# A nanobody against a bacterial DUF86 domain-containing protein

The starting design is a 119-residue nanobody that rests its three binding loops, CDR1, CDR2 and CDR3, against a mostly helical face of a bacterial DUF86 domain-containing protein. All structures and binding effects described here are computed, not measured.

Target: MPSRDWQNRVRDVLTAIVEIREFTNGITFEQFQADRKTISAVLYNLAMIGEAVRIIPPDLEASHPEIPWNDMRGMRNIVIHEYFQVNLSIIWQTIQEDLVSLEFSLRQLLDP

Starting design: QVQLQESGGGLVQPGGSLRLSCAASGFLSLFDTLSWVRQAPGEGREWVSSINNIDGTIYYADSVKGRFTIARDNVKNTLYLLMDSLKSDDTAVYYCARKNYSRNPPLSWGQGTQVTVSS

The two are predicted to dock like this:
Amino acid sequence: MPSRDWQNRVRDVLTAIVEIREFTNGITFEQFQADRKTISAVLYNLAMIGEAVRIIPPDLEASHPEIPWNDMRGMRNIVIHEYFQVNLSIIWQTIQEDLVSLEFSLRQLLDP
Amino acid sequence: QVQLQESGGGLVQPGGSLRLSCAASGFLSLFDTLSWVRQAPGEGREWVSSINNIDGTIYYADSVKGRFTIARDNVKNTLYLLMDSLKSDDTAVYYCARKNYSRNPPLSWGQGTQVTVSS
Repeated sequence: MPSRDWQNRVRDVLTAIVEIREFTNGITFEQFQADRKTISAVLYNLAMIGEAVRIIPPDLEASHPEIPWNDMRGMRNIVIHEYFQVNLSIIWQTIQEDLVSLEFSLRQLLDP
Repeated sequence: QVQLQESGGGLVQPGGSLRLSCAASGFLSLFDTLSWVRQAPGEGREWVSSINNIDGTIYYADSVKGRFTIARDNVKNTLYLLMDSLKSDDTAVYYCARKNYSRNPPLSWGQGTQVTVSS
């Protein structure tokens, strides 16, 4: 299957999700809260998700309303807002649930 | 699942103020957008204000800009709407809504709280 610009951006999102999972694998929420290096790495990868989806074609977005394109794009600025006023439970919940759902949807998009 | 419960509605005179609260139970995440939406008698639902959980960006409908203030308390999982300079046009049931396309259902509503502005 020939690669397209948007397909490579979707693969970039999937890479960021895999990185986040690897960084948080096997730790508890309490350990996450205490680990500033891991928090920073997670926040960076969340922001990279937002950067990767910046150029997704509008017709692709329209045909896949189940994918939260606008929410992903909003993550570009997450570092500014979450680092200083962060409720880490919100970040943790996103990792444990939203990113799992997102990963499934994006893999389906690449391999219909 | 997120459950939403509004409170703080009531009867006020024109020019008065009210503060609405929306308690969220369950798990909020970055993909949640929290909103106030109102429905006047015989009308459809009208979006009032939103706050995006990712970056905290706040939006207002033109009809309420400068008079209403949305805020959230992430520790308490509570959304607020401070309504000042109330007008008869503001009479409606006010709903708290949560949108997250990564969840099923993607849109959740509270039960609503009645605001009545009457002289």

Residues are numbered sequentially along each chain, without an antibody scheme. In CDR1, Leu30 lies against the target's Ile78, Ile90, Ile91 and Thr94, while Phe31 covers a neighboring patch around target Met75. Ile54 of CDR2 sits beside target Gly74. The target's Asp98 accepts a hydrogen bond from binder Ser29 and forms a salt bridge with Arg103 of CDR3.

Each design is compared with its parent, the best design up to that point.

## CDR2 and the helix around target Gly74

The first design changes binder isoleucine 54 to valine and tyrosine 101 to tryptophan. The isoleucine touches target Asp71, Gly74 and Met75, whereas the tyrosine only grazes the loop around target Pro68. The pair outperforms the start in silico and is carried forward. Valine keeps the Gly74 and Met75 contacts, and tryptophan remains peripheral. A smaller side chain may fit better against the helix, but this comparison cannot separate the replacements.

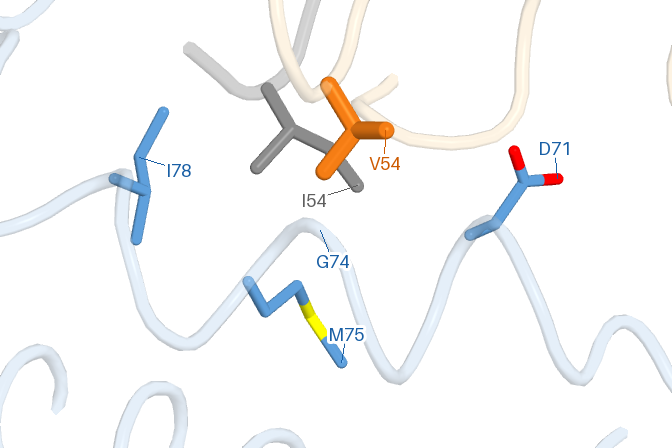
Binder isoleucine 54 (gray) to valine (orange), with target Asp71, Gly74, Met75 and Ile78 in blue. Throughout, dashed lines are the polar contacts of just the one model drawn; a bond that most other predictions lack is treated as absent in the text.

Next, binder asparagine 52, which brushes target Asp71, changes to threonine. This design outperforms the parent in silico and takes its place. Threonine makes no lasting contact, but binder Asp55 now meets target Gly74, so the benefit may come indirectly, through the shape of CDR2.

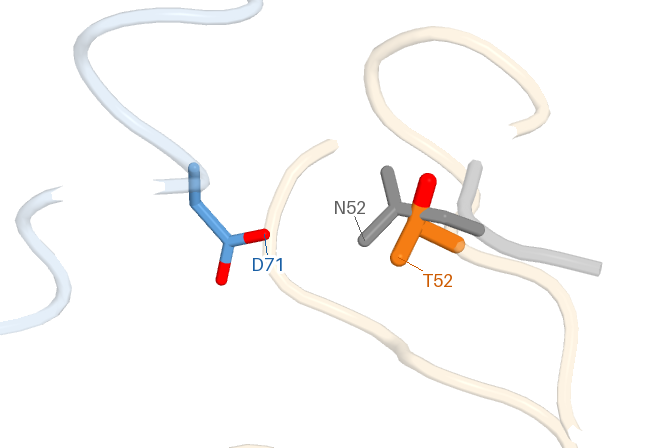
Binder asparagine 52 to threonine, near target Asp71.

## CDR1 and the nonpolar center

Three binder replacements come together: phenylalanine 27 to histidine, leucine 28 to tyrosine and arginine 103 to asparagine. Phenylalanine rests on target Gln93, leucine skims the same helix, and arginine pairs with target Asp98. In silico the design roughly matches the parent, which is retained. Histidine meets target Ser89 and the salt bridge disappears, while binder Trp101 gains a hydrogen bond to target Asp98. Gains may offset losses, or the salt bridge may contribute little.

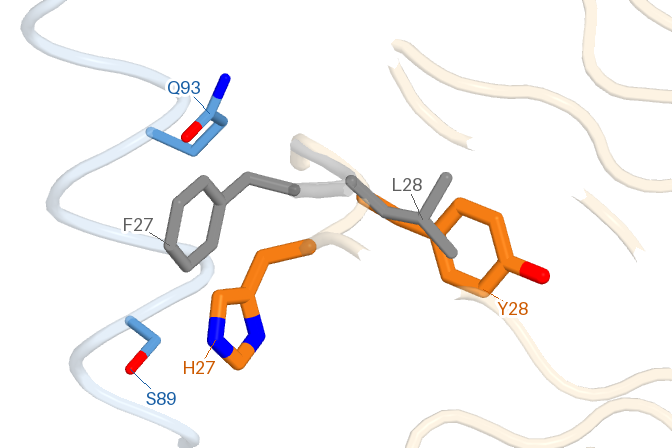
Binder phenylalanine 27 to histidine and leucine 28 to tyrosine, with target Ser89 and Gln93.

Binder leucine 30 changes to tryptophan. The leucine nestles among target Met75, Ile78, Phe84, Ile90 and Ile91, with a backbone hydrogen bond to target Thr94. The result underperforms the parent in silico. Tryptophan keeps that bond and reaches target Leu46, but loses packing against Phe84 and Thr94. Its rigid rings probably fit this nonpolar hollow less well than leucine does.

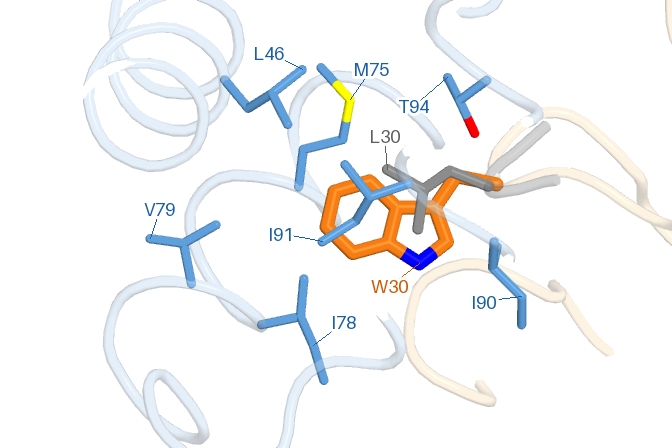
Binder leucine 30 to tryptophan, among target Leu46, Met75, Ile78, Ile90, Ile91 and Thr94.

Another design changes binder phenylalanine 31 to leucine, asparagine 53 to isoleucine and proline 106 to tyrosine. Phenylalanine spans target Pro68, Asp71, Met75, Asp98 and Leu102; asparagine just reaches target Tyr83, Phe84 and Ile90; proline has no consistent partner. The combination outperforms in silico and becomes the parent. Leucine covers less surface but adds a backbone hydrogen bond to target Asp98, and isoleucine gives target Ile90 a nonpolar neighbor. Either could help, and an indirect effect of the tyrosine, which stays off the target, cannot be excluded.

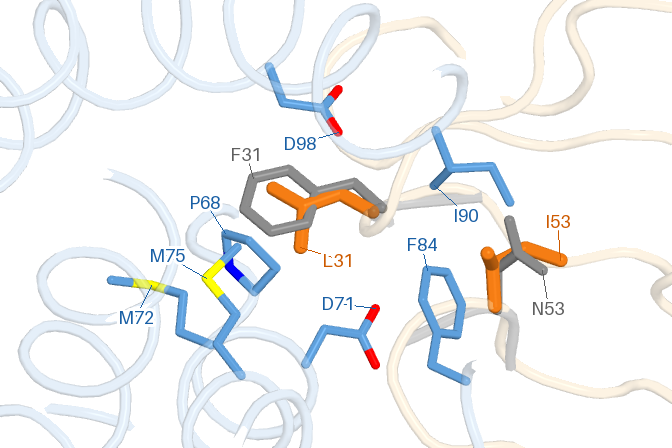
Binder phenylalanine 31 to leucine and asparagine 53 to isoleucine, with target Asp71, Met75, Ile90 and Asp98.

Binder serine 29, which lies against target Gln93 and Thr94 and hydrogen-bonds to Asp98, changes to tyrosine. In silico, this replacement underperforms. The longer side chain bonds to target Glu97 instead and leaves Thr94, suggesting that the site prefers a hydroxyl held close to the backbone.

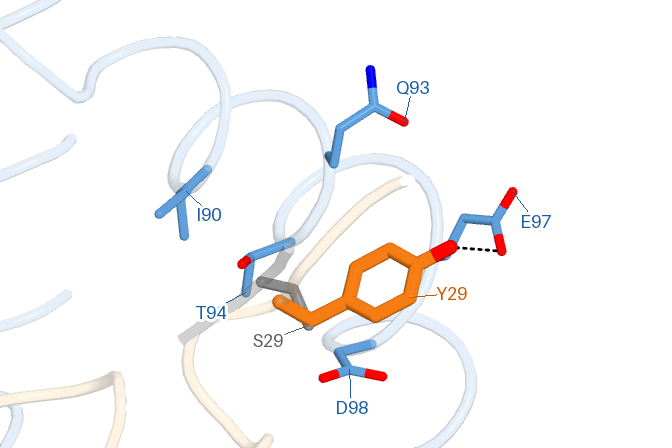
Binder serine 29 to tyrosine, beside target Gln93, Thr94, Glu97 and Asp98.

The next design returns binder leucine 31 to phenylalanine and changes arginine 103 to serine. Leucine contacts target Asp71, Met75 and Asp98, while arginine by now only grazes target Glu97. Predicted performance is about level, so the parent stays. Phenylalanine spreads over more surface but lacks the backbone hydrogen bond, possibly an even trade. This cautions against crediting binder Leu31 alone for the earlier gain.

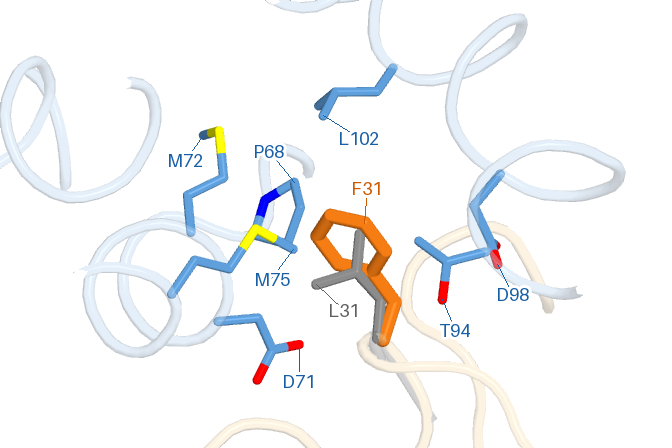
Binder leucine 31 to phenylalanine, with target Pro68, Asp71, Met75, Asp98 and Leu102.

## CDR3 and the flanks of the interface

Binder tryptophan 101, now settled against target Pro68, Ser101, Leu102 and Ser105, changes to tyrosine. The two designs perform about equally in silico, and tryptophan is kept. Tyrosine still covers target Pro68 and Leu102 and hydrogen-bonds to Ser105, so either aromatic side chain appears adequate.

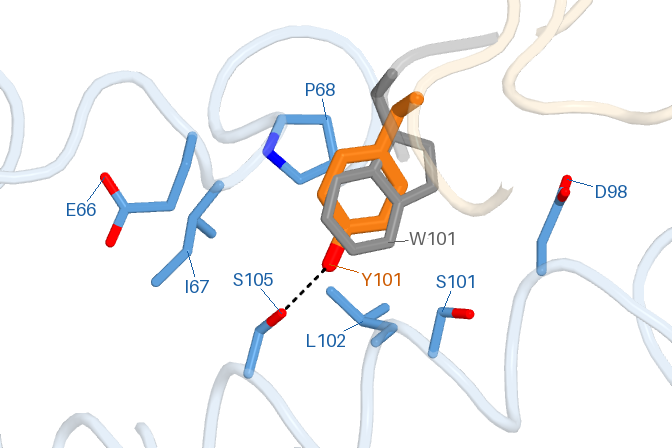
Binder tryptophan 101 to tyrosine, with target Pro68, Ser101, Leu102 and Ser105.

Binder serine 29 to asparagine is combined with asparagine 100 to proline and arginine 103 to leucine. In the parent, Ser29 and Asn100 both hydrogen-bond to target Asp98, and the arginine brushes target Glu97. This design underperforms by a wide margin in silico. Binder Asn29 bonds instead to target Glu97 and the Thr94 backbone, while proline and leucine make no steady contact. Binder Asp32 also lies close to target Asp98. Depriving a carboxylate of hydrogen-bond donors beside another negative charge is probably costly, and proline may also distort CDR3.

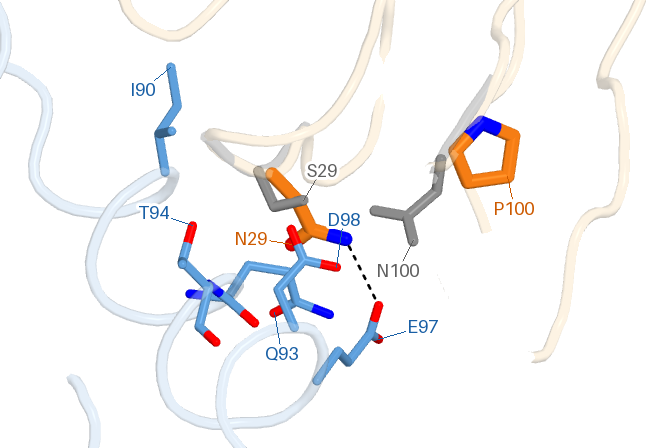
Binder serine 29 to asparagine and asparagine 100 to proline, near target Thr94, Glu97 and Asp98.

On opposite flanks, binder valine 54 changes to leucine and tryptophan 101 to leucine. Valine touches target Asp71, Gly74 and Met75, and tryptophan spans the patch from target Pro68 to Ser105. Together the replacements underperform in silico. Binder Leu54 trades target Asp71 for Phe84, and binder Leu101 retains only target Pro68. Lost aromatic coverage, a poorer fit at the helix, or both may be responsible.

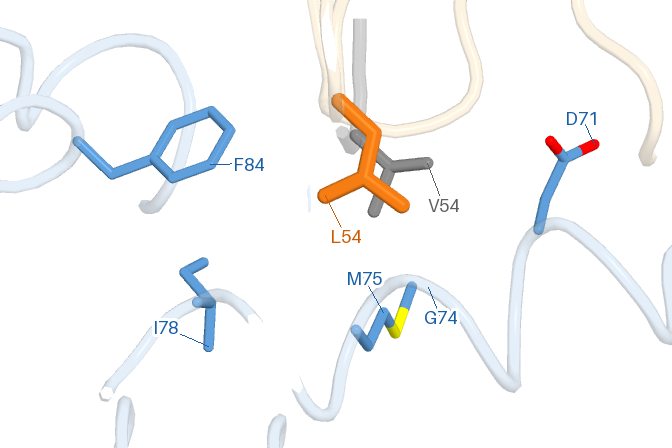
Binder valine 54 to leucine, with target Asp71, Gly74, Met75, Ile78 and Phe84.

Within CDR3, asparagine 104 changes to glycine and leucine 107 to aspartate. Neither original residue holds a contact with the target. The design outperforms the parent in silico, and both replacements are carried forward. The new residues also stay off the target, and binder Asp32 sits near the like charge of target Asp98, so the contacts do not explain the gain.

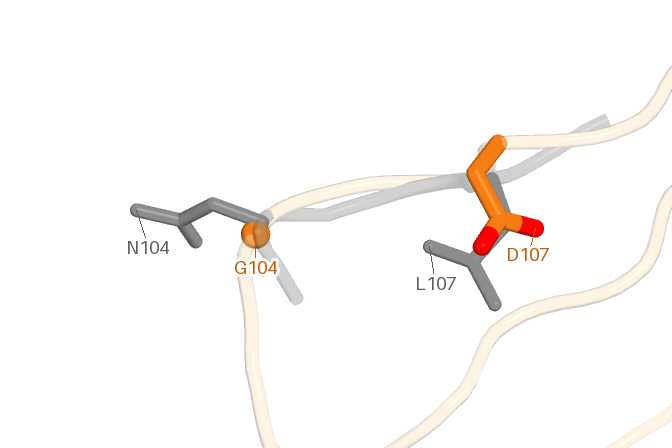
Binder asparagine 104 to glycine and leucine 107 to aspartate, with no target residue near enough to show.

A double reversion takes binder valine 54 to isoleucine and tryptophan 101 to tyrosine. Valine here touches target Asp71, Gly74, Met75 and Ile78, while tryptophan occupies its patch beside target Pro68. In silico, the reverted design underperforms. Isoleucine loses target Ile78, binder Asp55 leaves target Gly74, and tyrosine hydrogen-bonds to the target backbone at Ser101 and Leu102. Because tyrosine alone is neutral in an earlier parent, the extra bulk at position 54 is the likelier cause.

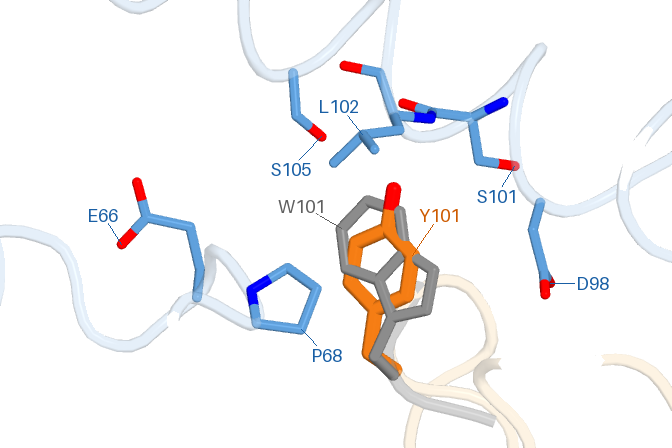
Binder tryptophan 101 to tyrosine, near target Pro68, Asp98, Ser101, Leu102 and Ser105.

## The surroundings of target Asp98

Binder serine 29 changes to threonine, alongside arginine 103 to serine. The original serine bonds to target Asp98, and the arginine no longer has a steady partner. The design performs much like the parent in silico and is not adopted. Threonine preserves the hydrogen bond and the contacts with target Gln93 and Thr94, consistent with a preference for a short hydroxyl-bearing side chain.

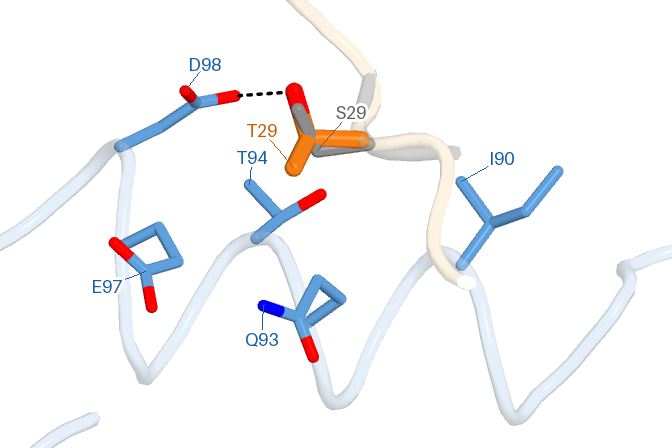
Binder serine 29 to threonine, beside target Gln93, Thr94, Glu97 and Asp98.

Another pairing changes binder serine 29 to isoleucine and leucine 31 to methionine. Both original residues hydrogen-bond to target Asp98, leucine through its backbone. This pairing underperforms the parent in silico. Methionine keeps the backbone bond and adds target Pro68, whereas isoleucine lies against Asp98 with no hydroxyl to offer. The missing bond is a plausible cause, although methionine may share responsibility.

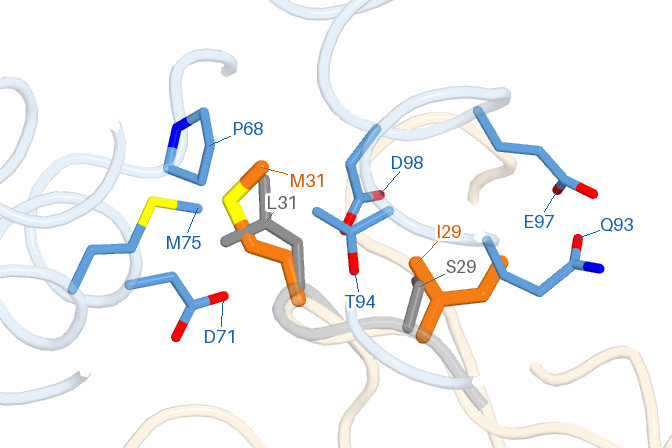
Binder leucine 31 to methionine and serine 29 to isoleucine, with target Pro68, Met75, Thr94 and Asp98.

Binder leucine 31 then changes to tryptophan and asparagine 100 to aspartate. Leucine rests on target Asp71 and Met75, and both residues bond to target Asp98. The design underperforms heavily in silico. Tryptophan extends to target Pro68, Leu99 and Leu102, but both hydrogen bonds vanish. Aspartate replaces a donor with a negative charge that Asp98 would tend to repel, and the wider packing apparently cannot compensate.

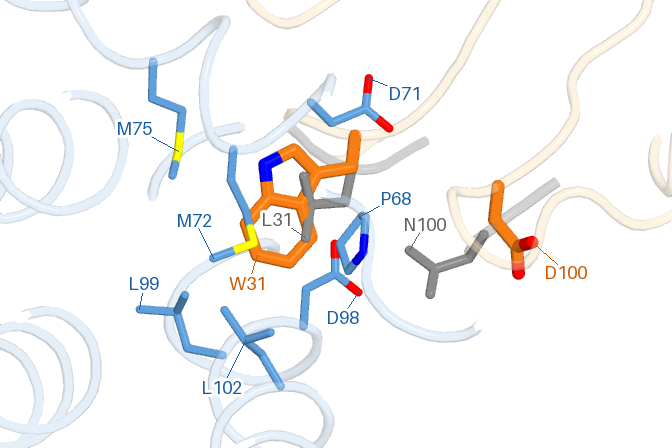
Binder leucine 31 to tryptophan and asparagine 100 to aspartate, with target Pro68, Met75, Asp98, Leu99 and Leu102.

Binder leucine 28 to isoleucine accompanies leucine 31 to threonine. The first leucine skims target Ser89, Ile90 and Gln93, and the second contacts target Asp71, Met75 and Asp98. In silico, the result greatly underperforms the parent. Isoleucine settles on target Ile90, and threonine bonds to target Asp98 but loses Met75. Binder Asn100 also loses its bond to that aspartate. A small polar residue at position 31 probably leaves the methionine poorly covered, though neither replacement is tested alone.

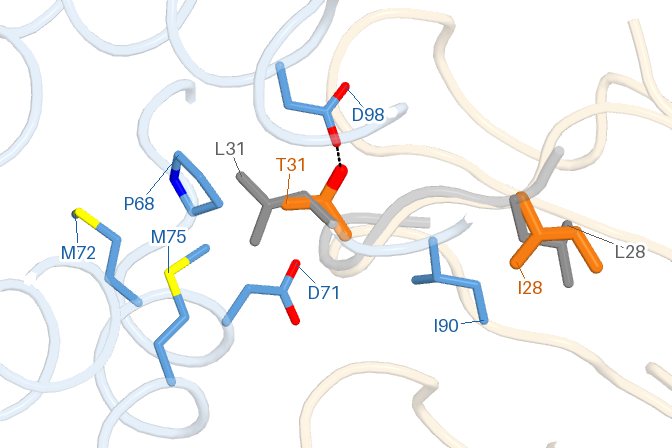
Binder leucine 31 to threonine and leucine 28 to isoleucine, with target Asp71, Met75, Ile90 and Asp98.

## The interface as a whole

The best design carries isoleucine 54 to valine, tyrosine 101 to tryptophan, asparagine 52 to threonine, phenylalanine 31 to leucine, asparagine 53 to isoleucine, proline 106 to tyrosine, asparagine 104 to glycine and leucine 107 to aspartate. It far outperforms the starting nanobody in silico, although confidence in its predicted interface is moderate.

Final design: QVQLQESGGGLVQPGGSLRLSCAASGFLSLLDTLSWVRQAPGEGREWVSSITIVDGTIYYADSVKGRFTIARDNVKNTLYLLMDSLKSDDTAVYYCARKNWSRGPYDSWGQGTQVTVSS

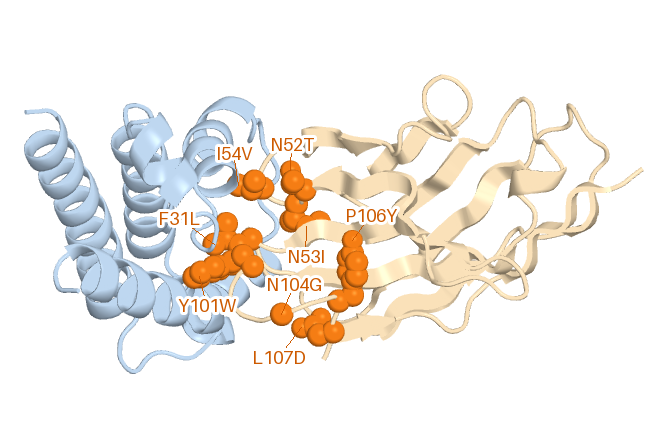
The final complex, with the target pale blue, the binder pale orange and side chains that differ from the start as orange spheres.

The predictions favor a binder that covers the target's nonpolar surface around Met75, Ile78 and Ile90 with moderately sized side chains: leucine at binder position 30, leucine or phenylalanine at 31, valine at 54 and, less certainly, isoleucine at 53. At binder position 101, they favor tryptophan or tyrosine against target Pro68 and Leu102. They also favor surrounding target Asp98 with hydrogen-bond donors, supplied by serine or threonine at binder position 29, asparagine at 100 and the backbone of Leu31. Binder Arg103 appears dispensable despite its initial salt bridge.

The predictions argue against tryptophan at binder position 30 and tyrosine at 29. On the weaker evidence of combined replacements, they also discourage asparagine or isoleucine at 29, anything larger than valine at 54, leucine at 101, threonine or tryptophan at 31, and proline or aspartate at 100. On this target, a side chain that reaches more surface is not predicted to bind better for that reason alone; it also has to fit its site and leave target Asp98 with hydrogen-bond partners.